# Fitting a minibinder to a PTS EIIA domain

A tryptophan stands near one end of a helical binding surface on our target, a PTS EIIA type-2 domain-containing protein from Planctomycetales. Valine, leucine and alanine follow along the helix, with histidines and arginines nearby.

Target sequence: MKLQSYVAAELTWVMDGAGSCEALLAELAERIAQTVGGDAAALLAALTARERQRPTSTPEGVAFPHAIAEGVTESHVAVVLLGEAVEFDTVRHERCDVVFVLVGPPDAGWLHVRTLARLARICHAGGADRLRLATDDADLYRLLIEEDQRHV

Starting 64-residue minibinder: NKEKEELIEAFEEKVKEYEEDEGSEEDIYDLLFELVIAMGPEDEEEFDELAEKAKKVIEKKKKQ

Backbone model:
Amino acid sequence: MKLQSYVAAELTWVMDGAGSCEALLAELAERIAQTVGGDAAALLAALTARERQRPTSTPEGVAFPHAIAEGVTESHVAVVLLGEAVEFDTVRHERCDVVFVLVGPPDAGWLHVRTLARLARICHAGGADRLRLATDDADLYRLLIEEDQRHV
Amino acid sequence: NKEKEELIEAFEEKVKEYEEDEGSEEDIYDLLFELVIAMGPEDEEEFDELAEKAKKVIEKKKKQ
């Protein structure tokens, strides 16, 4: 798979941070809805409900908030780098500064599984540290596409 | 490890339920999501095998 088909430059953000996981998800839901349409409150509710079941963070400081939502007609992947990490798992104290948000329609489950697995493998292979070098949104997008090319 | 093993067992149960028309493909996807997050790089081949098994089962049922 090629991530360029699913990851969009207009959904790629270098941000300072957020006060909490909930605050971060609220900001990201708003940005996603403003960019691709949809209901920000519904996206936030879906992302929050999924995150509450089991945090999507990893020890490498990467998180994968994701949700299936009825009002979403196509799958979207947002790519986020935070200047200050946000705590996603209060039990394991996992703080994350690289965040991939996947949202899509009810029939996108398989696509999201494949996309999540690809992103996780890139990050496990040292890609997360290379993404952390990004200085702005465009740089973050280019670095991710470059990482995808390393795993061809 | 106990968490991964419990997720694999739950995954296999949901695949069997789906094969017997007693579950949904969404249940399978939910568990594959959990497995991606729970499994590290040493488990990539095992994840790929589980995902391929699920894919074949889902495709077979949809062609019926």

Every structure here comes from a model, and every effect on binding is predicted from those structures rather than measured. Each mutant carries replacements in the binder and is compared with the baseline, the best design so far.

## The central helix and its charged neighbours

Problem: Should Y29F go into the affinity-maturation round?

Solution: Optional; predicted binding seems unaffected. Either ring, on binder helix 2, rests against target G109 and W110, so the hydroxyl looks dispensable. Ties leave the baseline unchanged.

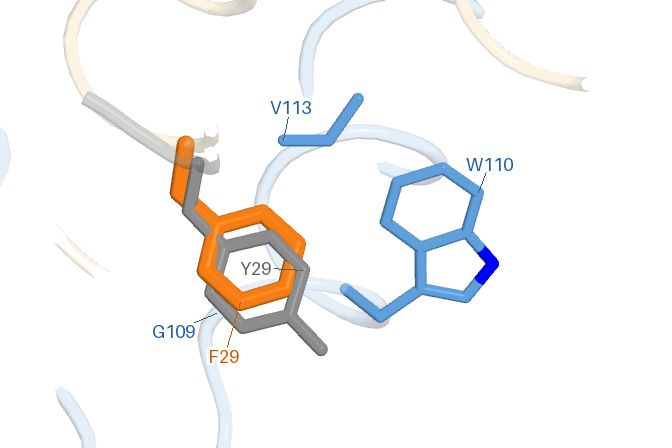
Y29F beside target G109, W110 and V113, with the old side chain gray, the new one orange and target residues blue. Here and below, any dashes link polar atoms that lie close in one sampled model; a bond that most other predictions lack is treated as absent in the text.

Problem: Does Y29A push affinity up or down?

Solution: Down, in the prediction. Alanine loses target W110 and only grazes G109 and V113, suggesting that the ring supplies useful nonpolar surface.

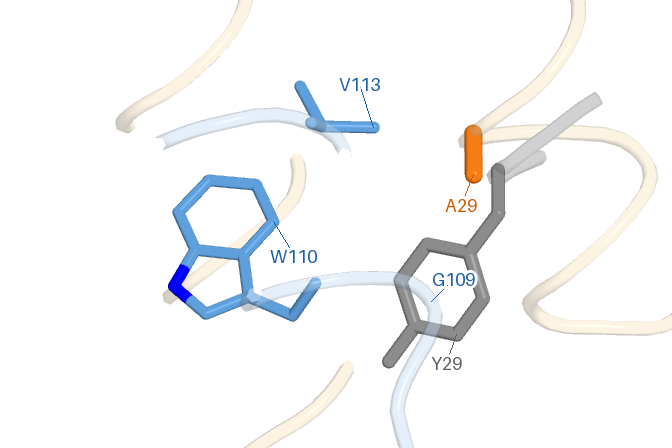
Y29A beside target G109, W110 and V113.

Problem: Make a call on Y29F, E34R and K55A together: keep, cut or indifferent?

Solution: Cut; modelled binding worsens. Binder E34 forms salt bridges with target R50 and R54, whereas arginine brings a like charge near R54. Binder A55 still meets target W110, but the pose shifts. Repulsion is a plausible cause, though not isolated.

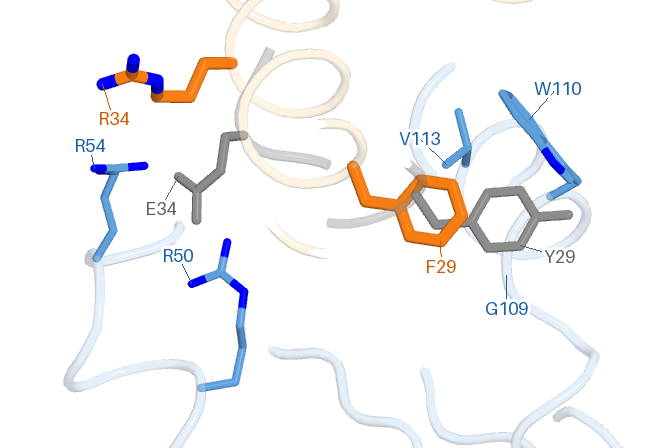
Y29F and E34R with target R50, R54 and W110.

Problem: Does E26G belong in the maturation round?

Solution: Optional; computed binding is about level. This helix 2 glutamate only brushes target P106, so glycine apparently has little to lose. The baseline retains E26.

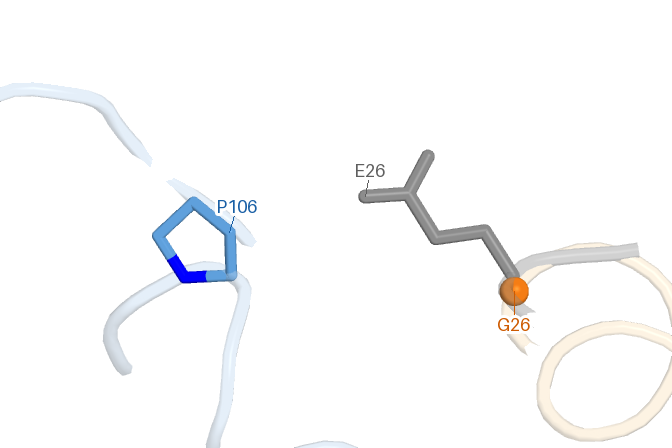
E26G near target P106.

Problem: Which way do E3R, F33Y and A51N move affinity?

Solution: Down, the model predicts. On binder helix 1, R3 exchanges salt bridges to target R54 and R92 for a like charge beside R54. Binder Y33 preserves the old ring's contacts, while N51 has less contact with target W110. The blame may be shared.

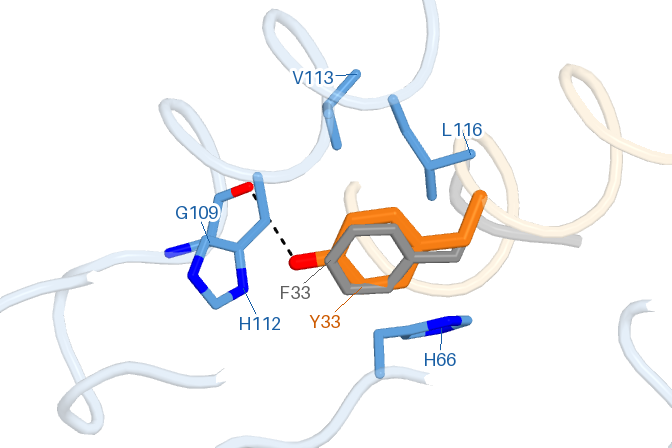
F33Y among target H66, H112, V113 and L116.

Problem: L7K, V36A and K55D: keep, cut or indifferent?

Solution: Cut; expected binding weakens. Binder K7 puts positive charge near target R54, and the shorter A36 no longer reaches target L116. A new hydrogen bond from binder D55 to target W110 apparently cannot compensate.

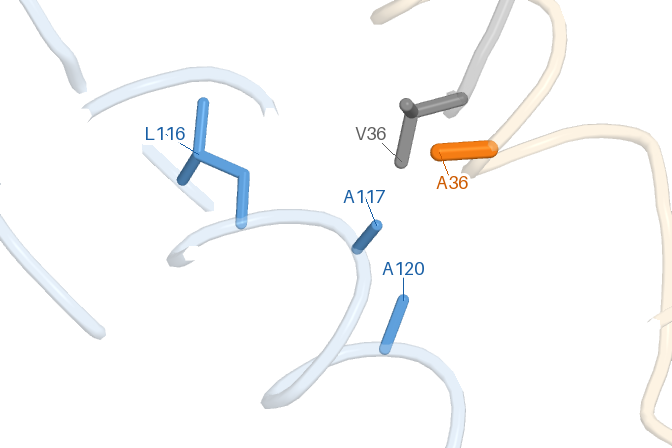
V36A facing target L116, A117 and A120.

Problem: Should E3V, E34K and E44P advance together?

Solution: No; they seem to undermine predicted binding. The salt bridges from binder positions 3 and 34 vanish, although K34 hydrogen-bonds to target Q53 and the P44 backbone to target R121. This arginine-rich patch probably prefers acidic partners.

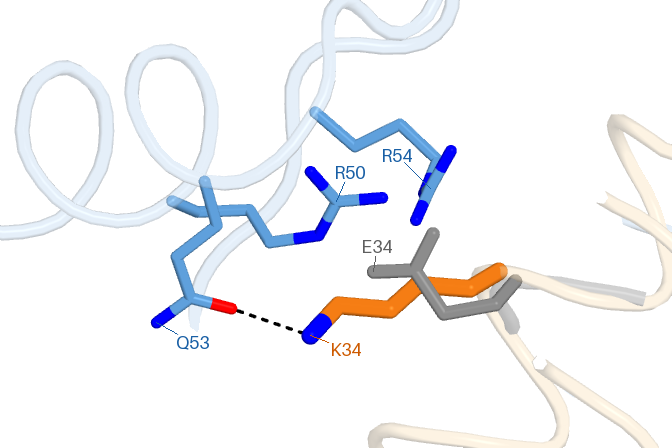
E34K near target R50, Q53 and R54.

## The surface around the target's tryptophan

Problem: In your opinion, does Y29E raise or lower affinity?

Solution: It lowers modelled affinity. Glutamate holds on to target G109 but, like alanine, loses W110, which strengthens the case for an aromatic side chain.

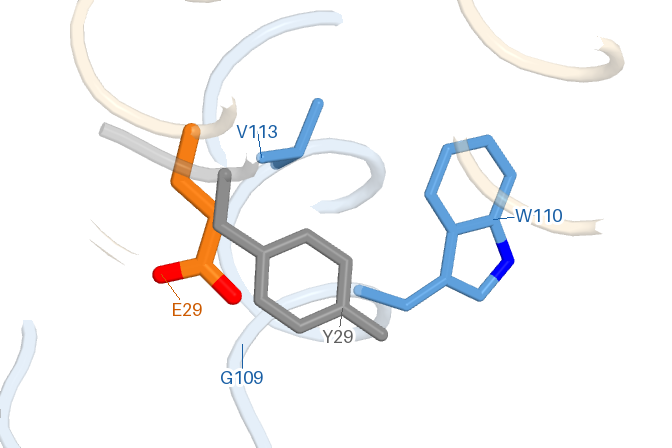
Y29E beside target G109, W110 and V113.

Problem: What is your call on L32N: keep, cut or indifferent?

Solution: Cut; computed binding worsens. Asparagine on helix 2 still meets target V113, but a polar amide probably suits valine poorly. Nearby, binder F33 trades target H112 and V113 for T56 and F64, and binder V36 loses target L116.

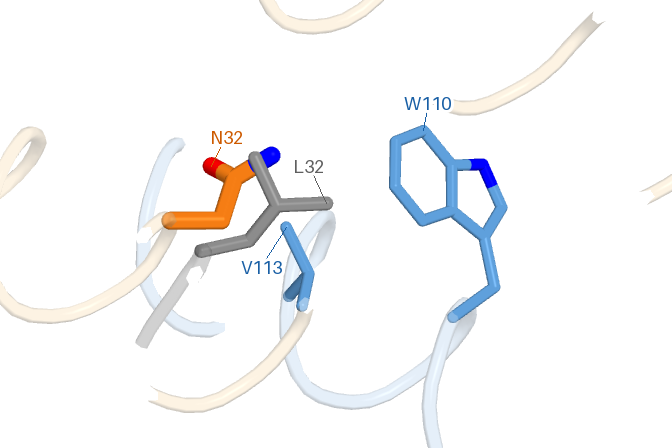
L32N beside target W110 and V113.

Problem: Should Y29F, E52A and K55R enter the maturation round?

Solution: Optional; predicted binding hardly moves. On binder helix 3, R55 lies against target W110 as lysine does, and position 52 has no lasting contact either way. Binder F29 adds target V113 and binder I58 reaches W110, without evident benefit. The baseline stands.

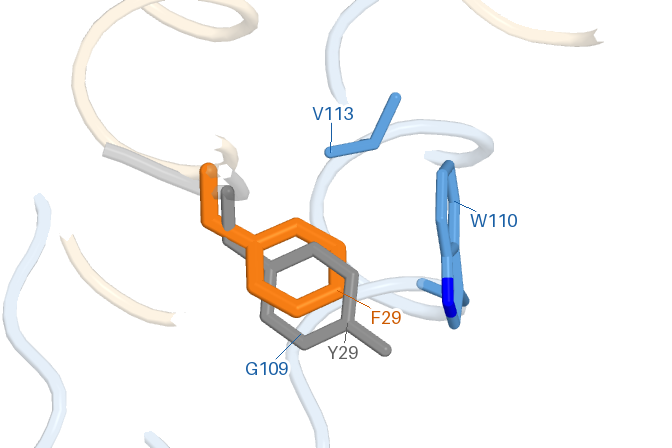
Y29F with target G109, W110 and V113.

Problem: Does F47S send affinity up or down?

Solution: Down, by prediction. Binder F47 only skims target V113, A117 and R121, and serine loses even that. Binder F33 and V36 also change contacts, so this helix 3 ring may brace helix 2.

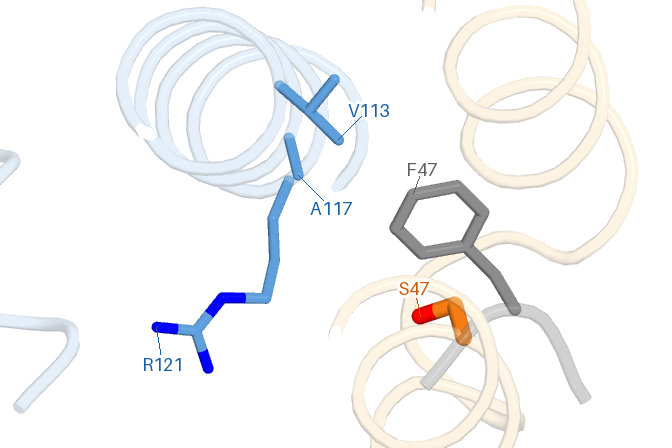
F47S near target V113, A117 and R121.

## Along the target helix and its histidines

Problem: Keep, cut or indifferent: Y29F, F33V and V36I?

Solution: Keep; predicted binding improves greatly, and this mutant becomes the baseline. Binder F29 and I36 both add contact with target V113. The smaller V33 gives up target H112 but retains H66, V113 and L116. The nonpolar surfaces may mesh better, though no single replacement can take the credit.

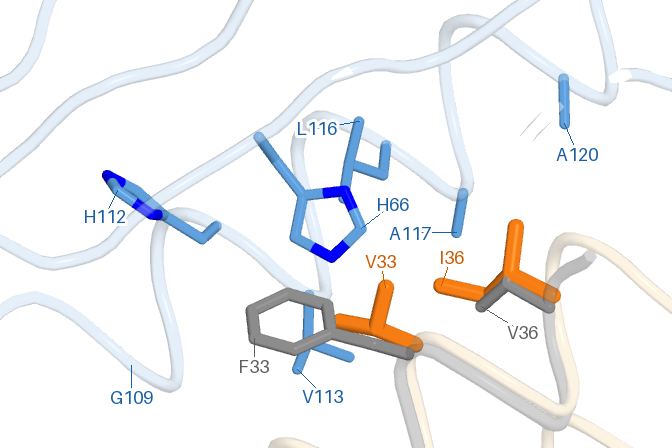
F33V and V36I against target H66, H112, V113, L116 and A117.

Problem: Should G40Y go forward into maturation?

Solution: No; it is expected to weaken binding. Glycine in this binder loop scarcely reaches target H124, while tyrosine lies against A120 and R121 and adds hydrogen bonds to R121 and H124. These contacts do not explain the loss; perhaps the loop needs glycine's backbone freedom.

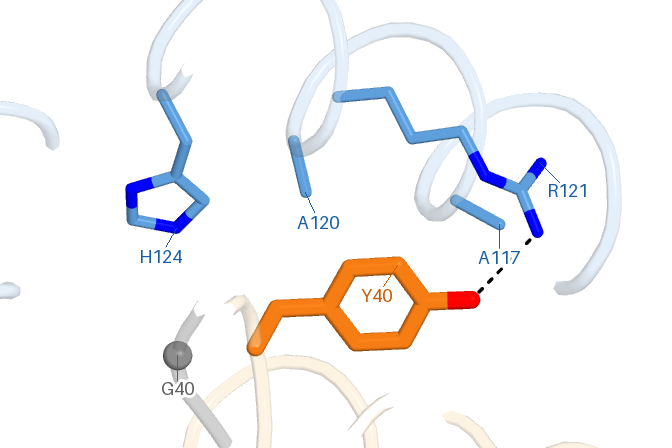
G40Y beside target A120, R121 and H124.

Problem: Would you expect E26S to move affinity up or down?

Solution: Neither direction, the model suggests. Serine, like glycine earlier, gives up only a faint contact with target P106. The baseline keeps E26.

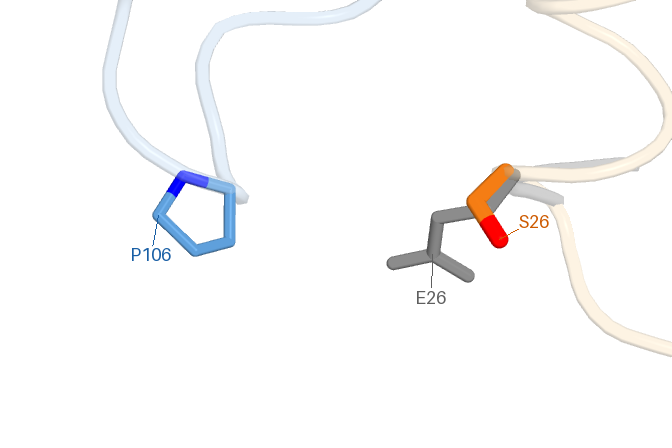
E26S near target P106.

Problem: How would you call F29Y, L32Y and A51Y: keep, cut or indifferent?

Solution: Cut; modelled binding is far worse. Binder Y29 keeps its partners, Y32 loses target W110, and Y51 meets target W110, V113 and R114. Farther away, binder P41 loses target H124. Since either ring serves at position 29 earlier, crowding at 32 and 51 is a reasonable guess.

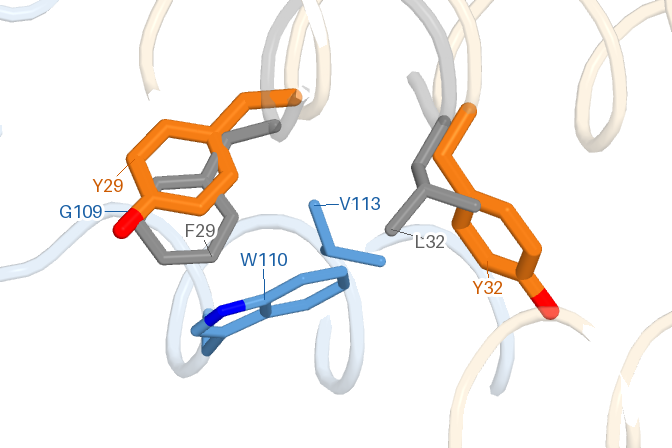
F29Y and L32Y around target G109, W110 and V113.

Problem: Do I36M, P41L and E44Q belong in the maturation round?

Solution: No; predicted binding falls sharply. Binder M36 trades target V113 for A120, and Q44 loses its charge and a backbone hydrogen bond to target R121. Binder L41 gains target E60, A120 and C123, so a wider footprint need not help. Losing proline might also unsettle the start of helix 3.

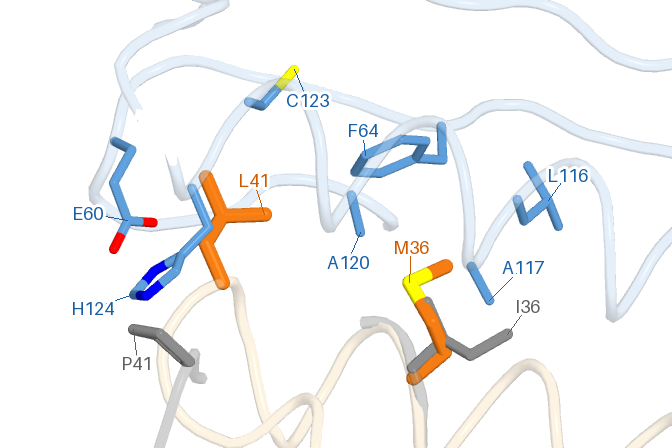
I36M and P41L with target E60, L116, A120, C123 and H124.

Problem: Do L32I, G40K and A54N push affinity up or down?

Solution: Far down, in the computation. Binder I32 retains target W110 and V113, while binder K40 and N54 have no stable target partners, so the contacts offer little explanation. Losing the loop glycine is again a suspect, but an unproven one.

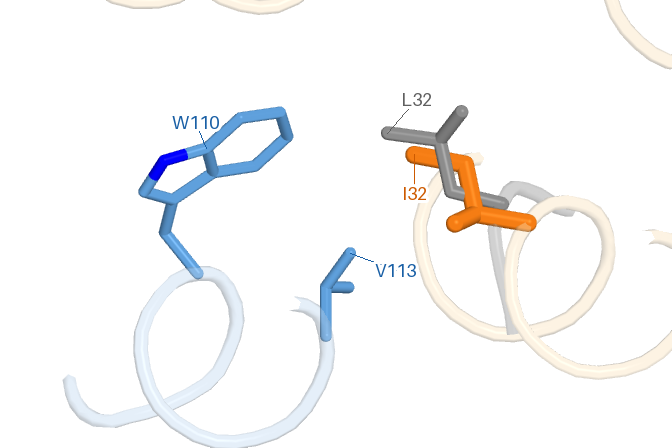
L32I beside target W110 and V113.

Problem: Give a call on V33L: keep, cut or indifferent?

Solution: Keep; predicted binding improves, making this mutant the baseline. Leucine regains target H112 while holding H66, V113 and L116, and binder I37 now meets target F64. Its longer reach probably helps, as may its greater preference for helices.

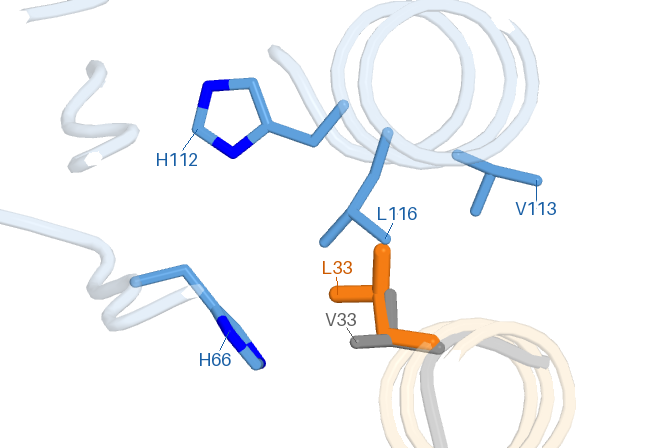
V33L among target H66, H112, V113 and L116.

## The whole interface

The best design overall carries Y29F, F33L and V36I. It is predicted to bind far better than the start, with a confidently modelled interface.

Final sequence: NKEKEELIEAFEEKVKEYEEDEGSEEDIFDLLLELIIAMGPEDEEEFDELAEKAKKVIEKKKKQ

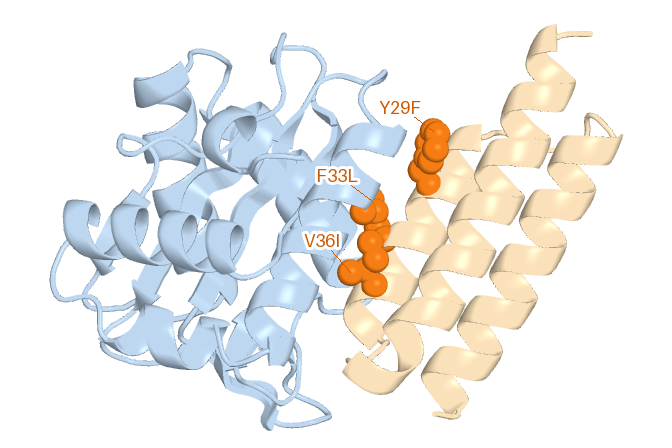
The final complex, with the target pale blue, the binder pale orange and the side chains changed by Y29F, F33L and V36I as orange spheres.

The predictions favor a nonpolar face on binder helix 2: an aromatic ring at 29 for target G109 and W110, leucine at 32 for V113, and aliphatic L33, I36 and I37 across the target surface formed by F64, H66, H112, V113, L116 and A117.

Around that face, they favor acidic binder residues opposite target arginines: E3 and E34 near R54, and E44 and D48 near R121. The favored binder also keeps G40 in the loop, P41 against target H124, F47 against target V113, and K55 and I58 against target W110, although several of these preferences rest only on combined replacements or modelled contacts.

The predictions argue against small or acidic residues at binder position 29, polar replacements at 32 or 47, and bulk at 40. More tentatively, they advise avoiding positive charge near target R54 and extra large rings around target W110.